The starting design is a 70-residue minibinder of three helices, set against a mostly helical surface of a DUF6484 domain-containing protein from Myxococcales. All structures here are computed, and every change in binding is a model's prediction, not a measurement.

Target: MSNESAACHDDPTEEGAGSKLVIGTLVEILRDGEPVVEIDGPDGEEQRCTAISSIHIEATMVGQPVELTFVSDLARPVIVAVIDVRAVLRARWDDLGRKVLGLDPVQHKLSAMLGELRVLACTVAWLDAEGVITHGAERIGTSRRSLREHVRRWKRLYPRLGPPLSAEQAADELDASEGAGIESMTFDVPADVPADAPAVATE

Starting binder: SEELRQKVREAMREFLRAFNDVDLAFFPLLYPEEGKEKAGRDFNRAADDFEEAAEKLGDPEFLEEILRQF

The binder's first helix lays Phe15, Phe19, Phe26 and Phe27 along a hydrophobic stretch around the target's Trp93. Its second adds Phe43, Phe50 and salt bridges to the target's Arg118, Asp128 and Arg139, while its third reaches the target's Leu110. Each step edits the template, the best binder so far, and is compared with it.

We begin with Glu51 to Leu, which shows no predicted change in binding. The glutamate hydrogen-bonds to the target's Ser111 and pairs with Arg118, whereas leucine only rests against Ser111. Those polar contacts appear dispensable, perhaps because the binder's Asp48 also pairs with Arg118. The template keeps Glu51.

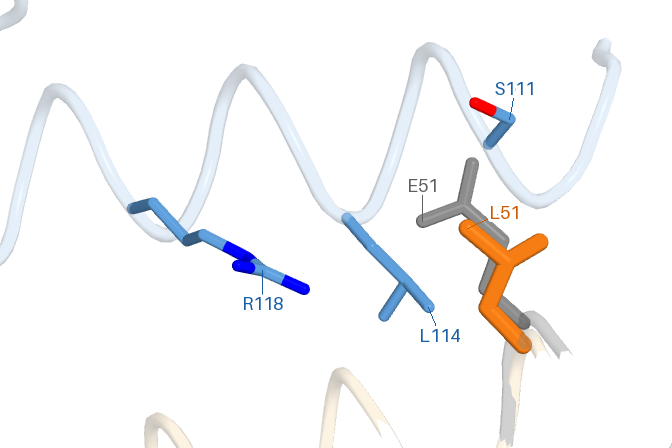
Glu51 to Leu beside the target's Ser111, Leu114 and Arg118, with the old side chain gray, the new one orange and target residues blue. Here and below, any dashes link polar atoms that lie close in one sampled model; the discussion ignores those that don't recur across predictions.

The next step combines Val22 to Phe with Ala47 to Val, and the predicted result is a gain. Val22 meets only the target's Trp93, but the ring also reaches Ala121, Val124 and Ile140. On the second helix, Val47 settles against the target's Leu114 and Arg118, which alanine only grazes. Both plausibly fill spare room, though we cannot divide the credit. Both enter the template.

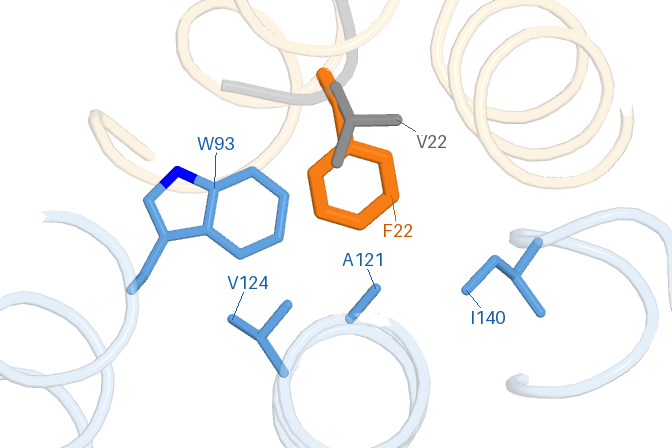
Val22 to Phe with the target's Trp93, Ala121, Val124 and Ile140.

For Phe27 to Tyr, the computed verdict is weaker binding. Either ring lies against the target's Leu89, Arg90, Trp93 and Val124, but the variant loses contacts elsewhere, including a hydrogen bond from the binder's Asp23 to Trp93. The hydroxyl may fit poorly in this largely nonpolar site and shift the binder. Phe27 stays.

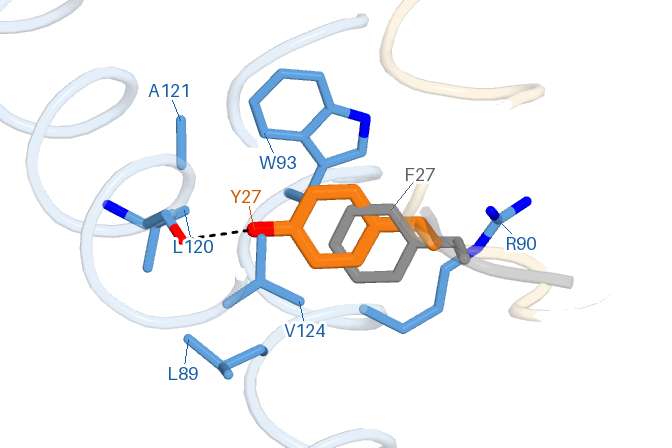
Phe27 to Tyr, with the old binder laid onto the new pose, near the target's Leu89, Arg90, Trp93 and Val124.

Phe27 to Arg together with Glu33 to Asp likely makes a far looser binder. The model finds no reliable placement, so there are no new contacts to read. Arginine would put a positive charge in a hydrophobic site beside the target's Arg90, and the shorter aspartate might not maintain Glu33's salt bridge to the target's Arg139. Neither edit is kept.

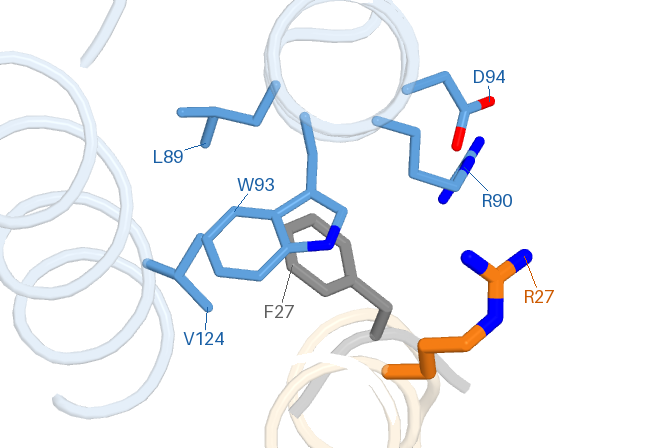
Phe27 to Arg near the target's Leu89, Arg90, Trp93 and Val124.

Here Val47 to Trp, paired with Arg68 to Met, lowers predicted binding. Tryptophan keeps valine's target partners, Leu114 and Arg118, and hydrogen-bonds to the Leu114 backbone. Arg68 only skims the target's Gly102, and methionine finds no lasting partner. The binder's Phe15, Arg41 and Leu63 lose contacts, so the bulky ring may be displacing the binder, although the methionine could contribute. The template stands.

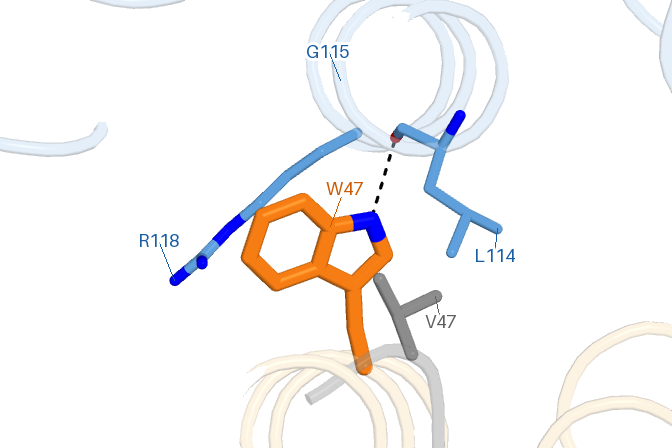
Val47 to Trp with the target's Leu114, Gly115 and Arg118.

Next comes Phe50 to Leu, a predicted improvement on the template. The ring on the second helix touches the target's Leu110 and Leu114. Leucine holds mainly to Leu114, while the binder's Met12 now reaches the target's Leu101. A smaller hydrophobic side chain may let the neighboring surfaces settle together. Leu50 is carried forward.

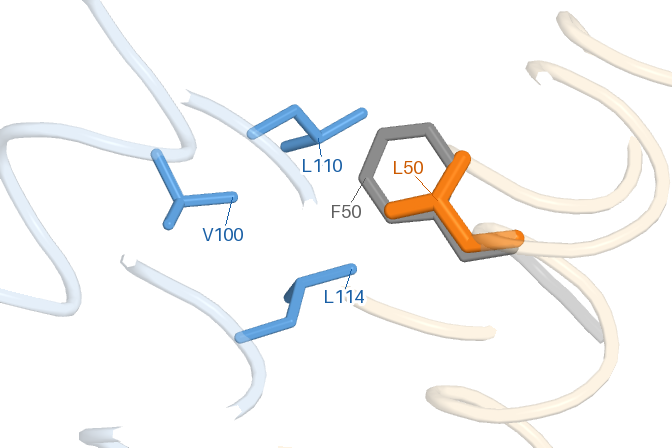
Phe50 to Leu near the target's Val100, Leu110 and Leu114.

When we examine Glu64 to Ala, the computed result is a gain in binding. The glutamate, on the third helix, brushes Pro105 of the target, and alanine makes no persistent contact. The contacts do not explain this result. Ala64 joins the template.

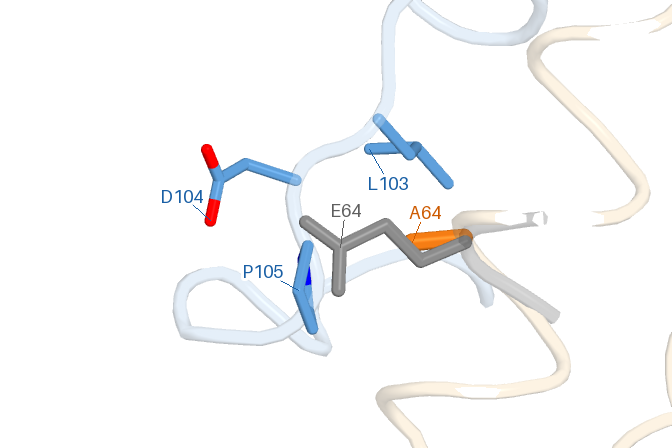
Glu64 to Ala near the target's Leu103, Asp104 and Pro105.

For Ala64 to Gly, the predicted verdict is steady binding. Neither residue consistently touches the target, so the methyl group seems to matter little at the interface. Alanine, generally the better helix former, remains.

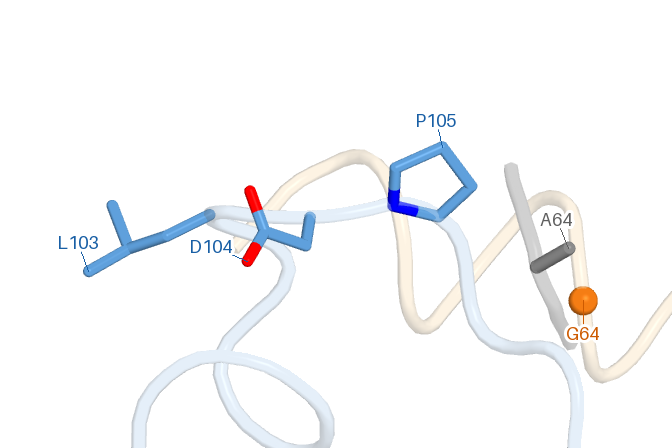
Ala64 to Gly near the target's Leu103, Asp104 and Pro105.

Asp48 to Glu with Ala54 to Pro is expected to make a far looser binder. Asp48 forms a salt bridge with the target's Arg118, which the longer glutamate hardly reaches. Ala54 lightly touches the target's Leu110, and proline gives that up. Proline also lacks the backbone hydrogen a helix needs and may distort the second helix. Either edit could be responsible, and both are dropped.

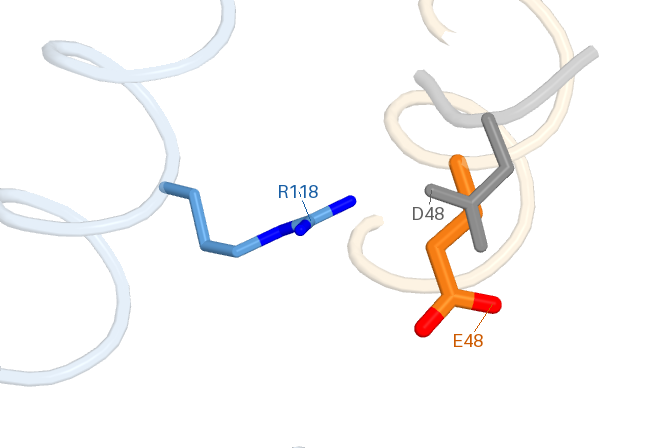
Asp48 to Glu beside the target's Arg118.

Here Glu51 to Arg lowers modelled binding. In this template the glutamate lies against the target's Leu114 and pairs with Arg118. Arginine hydrogen-bonds to the target's Ser111 but brings its positive charge close to Arg118. Since neutral leucine is tolerated in the earlier step, repulsion is a likelier cause than the lost salt bridge. Glu51 stays.

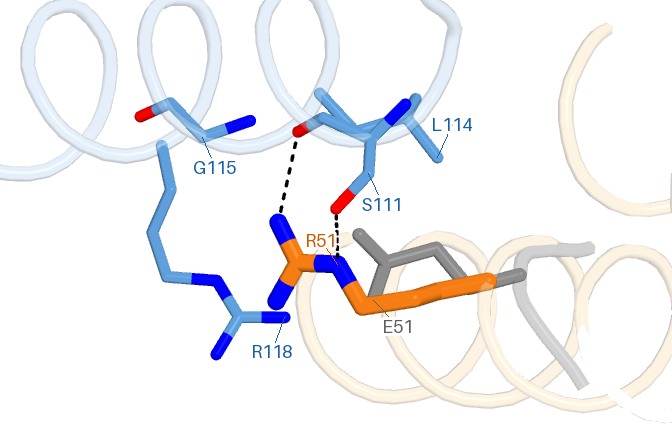
Glu51 to Arg with the target's Ser111, Leu114 and Arg118.

Now take Phe19 to Tyr with Phe43 to Trp, which brings no predicted change from the template. Tyr19 keeps the ring's contacts with the target's Trp93 and Gly97 and adds hydrogen bonding to Trp93. Trp43 meets the same target residues as phenylalanine: Trp93, Leu117 and Ala121. These sites seem to accept other aromatics without rewarding them, and both phenylalanines remain.

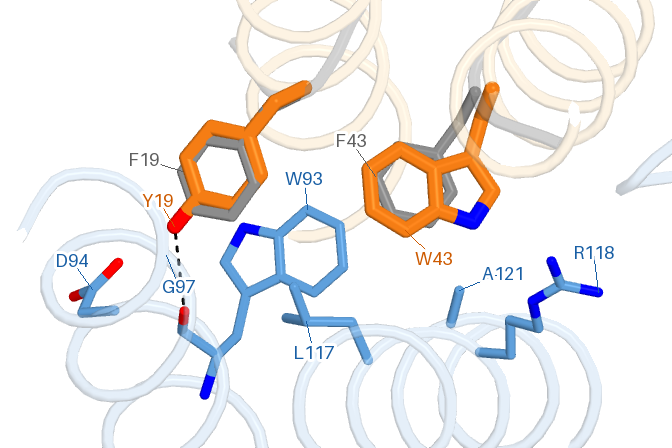
Phe19 to Tyr and Phe43 to Trp around the target's Trp93, Gly97, Leu117 and Ala121.

Examining Phe19 to Tyr with Ala64 to Glu, we find predicted parity with the template. Tyrosine again hydrogen-bonds to the target's Trp93, and it also touches Leu101. Glu64, like alanine, has no stable target partner. Tyrosine might offset a cost from the glutamate, or position 64 may matter less than its earlier gain suggests. Neither edit is adopted.

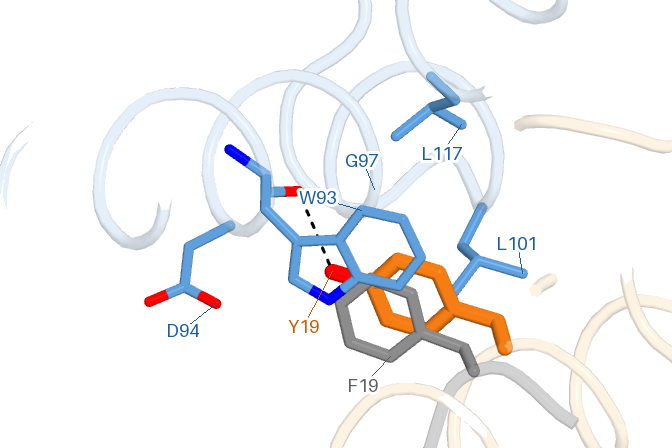
Phe19 to Tyr near the target's Trp93, Gly97 and Leu101.

For Phe26 to Tyr with Leu67 to Phe, the computed verdict is improved binding. Tyr26 retains the target's Val124, Ala125 and Arg139 and extends to Asp128, a charged rim that could suit a hydroxyl. Leu67 scarcely meets the target's Leu101, whereas Phe67 nestles against Val100, Leu103 and Leu110, giving the third helix a hydrophobic foothold. The pair enters the template.

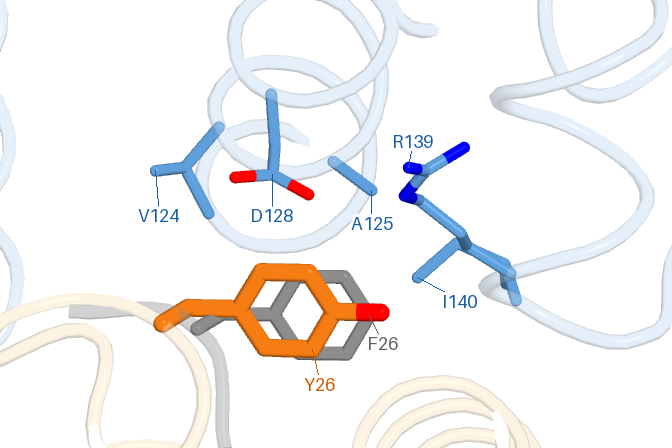
Phe26 to Tyr with the target's Val124, Ala125, Asp128 and Arg139.

Tyr26 to Thr with Leu63 to Phe likely loosens binding greatly. Of tyrosine's target partners, the short threonine reaches only Val124, and the binder's Lys36 loses its salt bridge to Asp128. Position 63 trades the target's Pro105 for Gln107 and Leu110. Losing the ring at 26 is a plausible cause, but Phe63 may share the blame. Both are set aside.

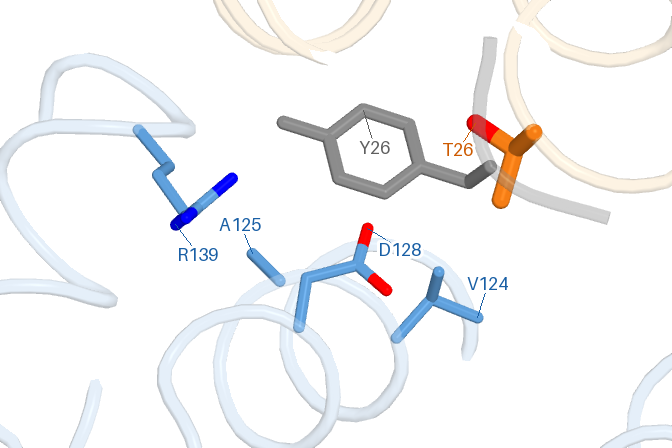
Tyr26 to Thr near the target's Val124, Ala125, Asp128 and Arg139.

Here Tyr26 to Phe, on its own, lowers predicted binding. The ring still covers the target's Val124, Ala125 and Arg139 but no longer reaches Asp128, and the binder's Lys36 and Glu37 lose packing at that rim. A new backbone hydrogen bond to the target's Arg86 does not compensate. This step isolates the hydroxyl and suggests it contributes in its own right, so Tyr26 stays.

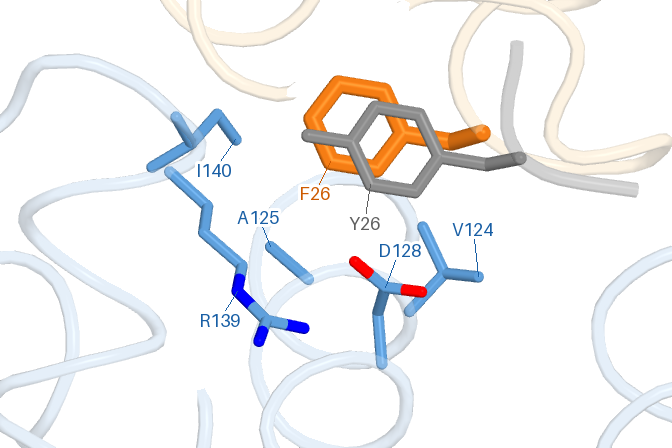
Tyr26 to Phe with the target's Val124, Ala125, Asp128 and Arg139.

The best design overall carries Val22 to Phe, Phe26 to Tyr, Ala47 to Val, Phe50 to Leu, Glu64 to Ala and Leu67 to Phe. It is predicted to bind far better than the start, in a pose the model places with confidence.

Final binder: SEELRQKVREAMREFLRAFNDFDLAYFPLLYPEEGKEKAGRDFNRAVDDLEEAAEKLGDPEFLAEIFRQF

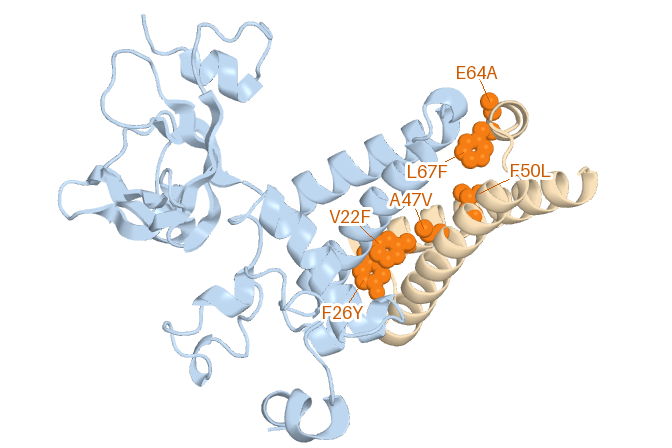
The final complex, with the target pale blue, the binder pale orange and side chains that differ from the start as orange spheres.

For this target, the predictions favor aromatics at binder positions 19, 22, 27 and 43 around the target's Trp93, with phenylalanine preferred at 27. They favor tyrosine at 26, where the target's hydrophobic surface meets Asp128 and Arg139. Beside the target's Leu114, the best design uses moderate hydrophobic side chains, valine at 47 and leucine at 50, with phenylalanines at 15 and 67 against the target's Val100. It keeps Asp48 and Glu51 facing the target's Arg118, although 51 also tolerates leucine.

The predictions argue against a hydroxyl at 27 and a positive charge at 51. Arginine at 27, threonine at 26, tryptophan at 47, glutamate at 48, proline at 54 and phenylalanine at 63 also warrant caution, though each appears only alongside another edit.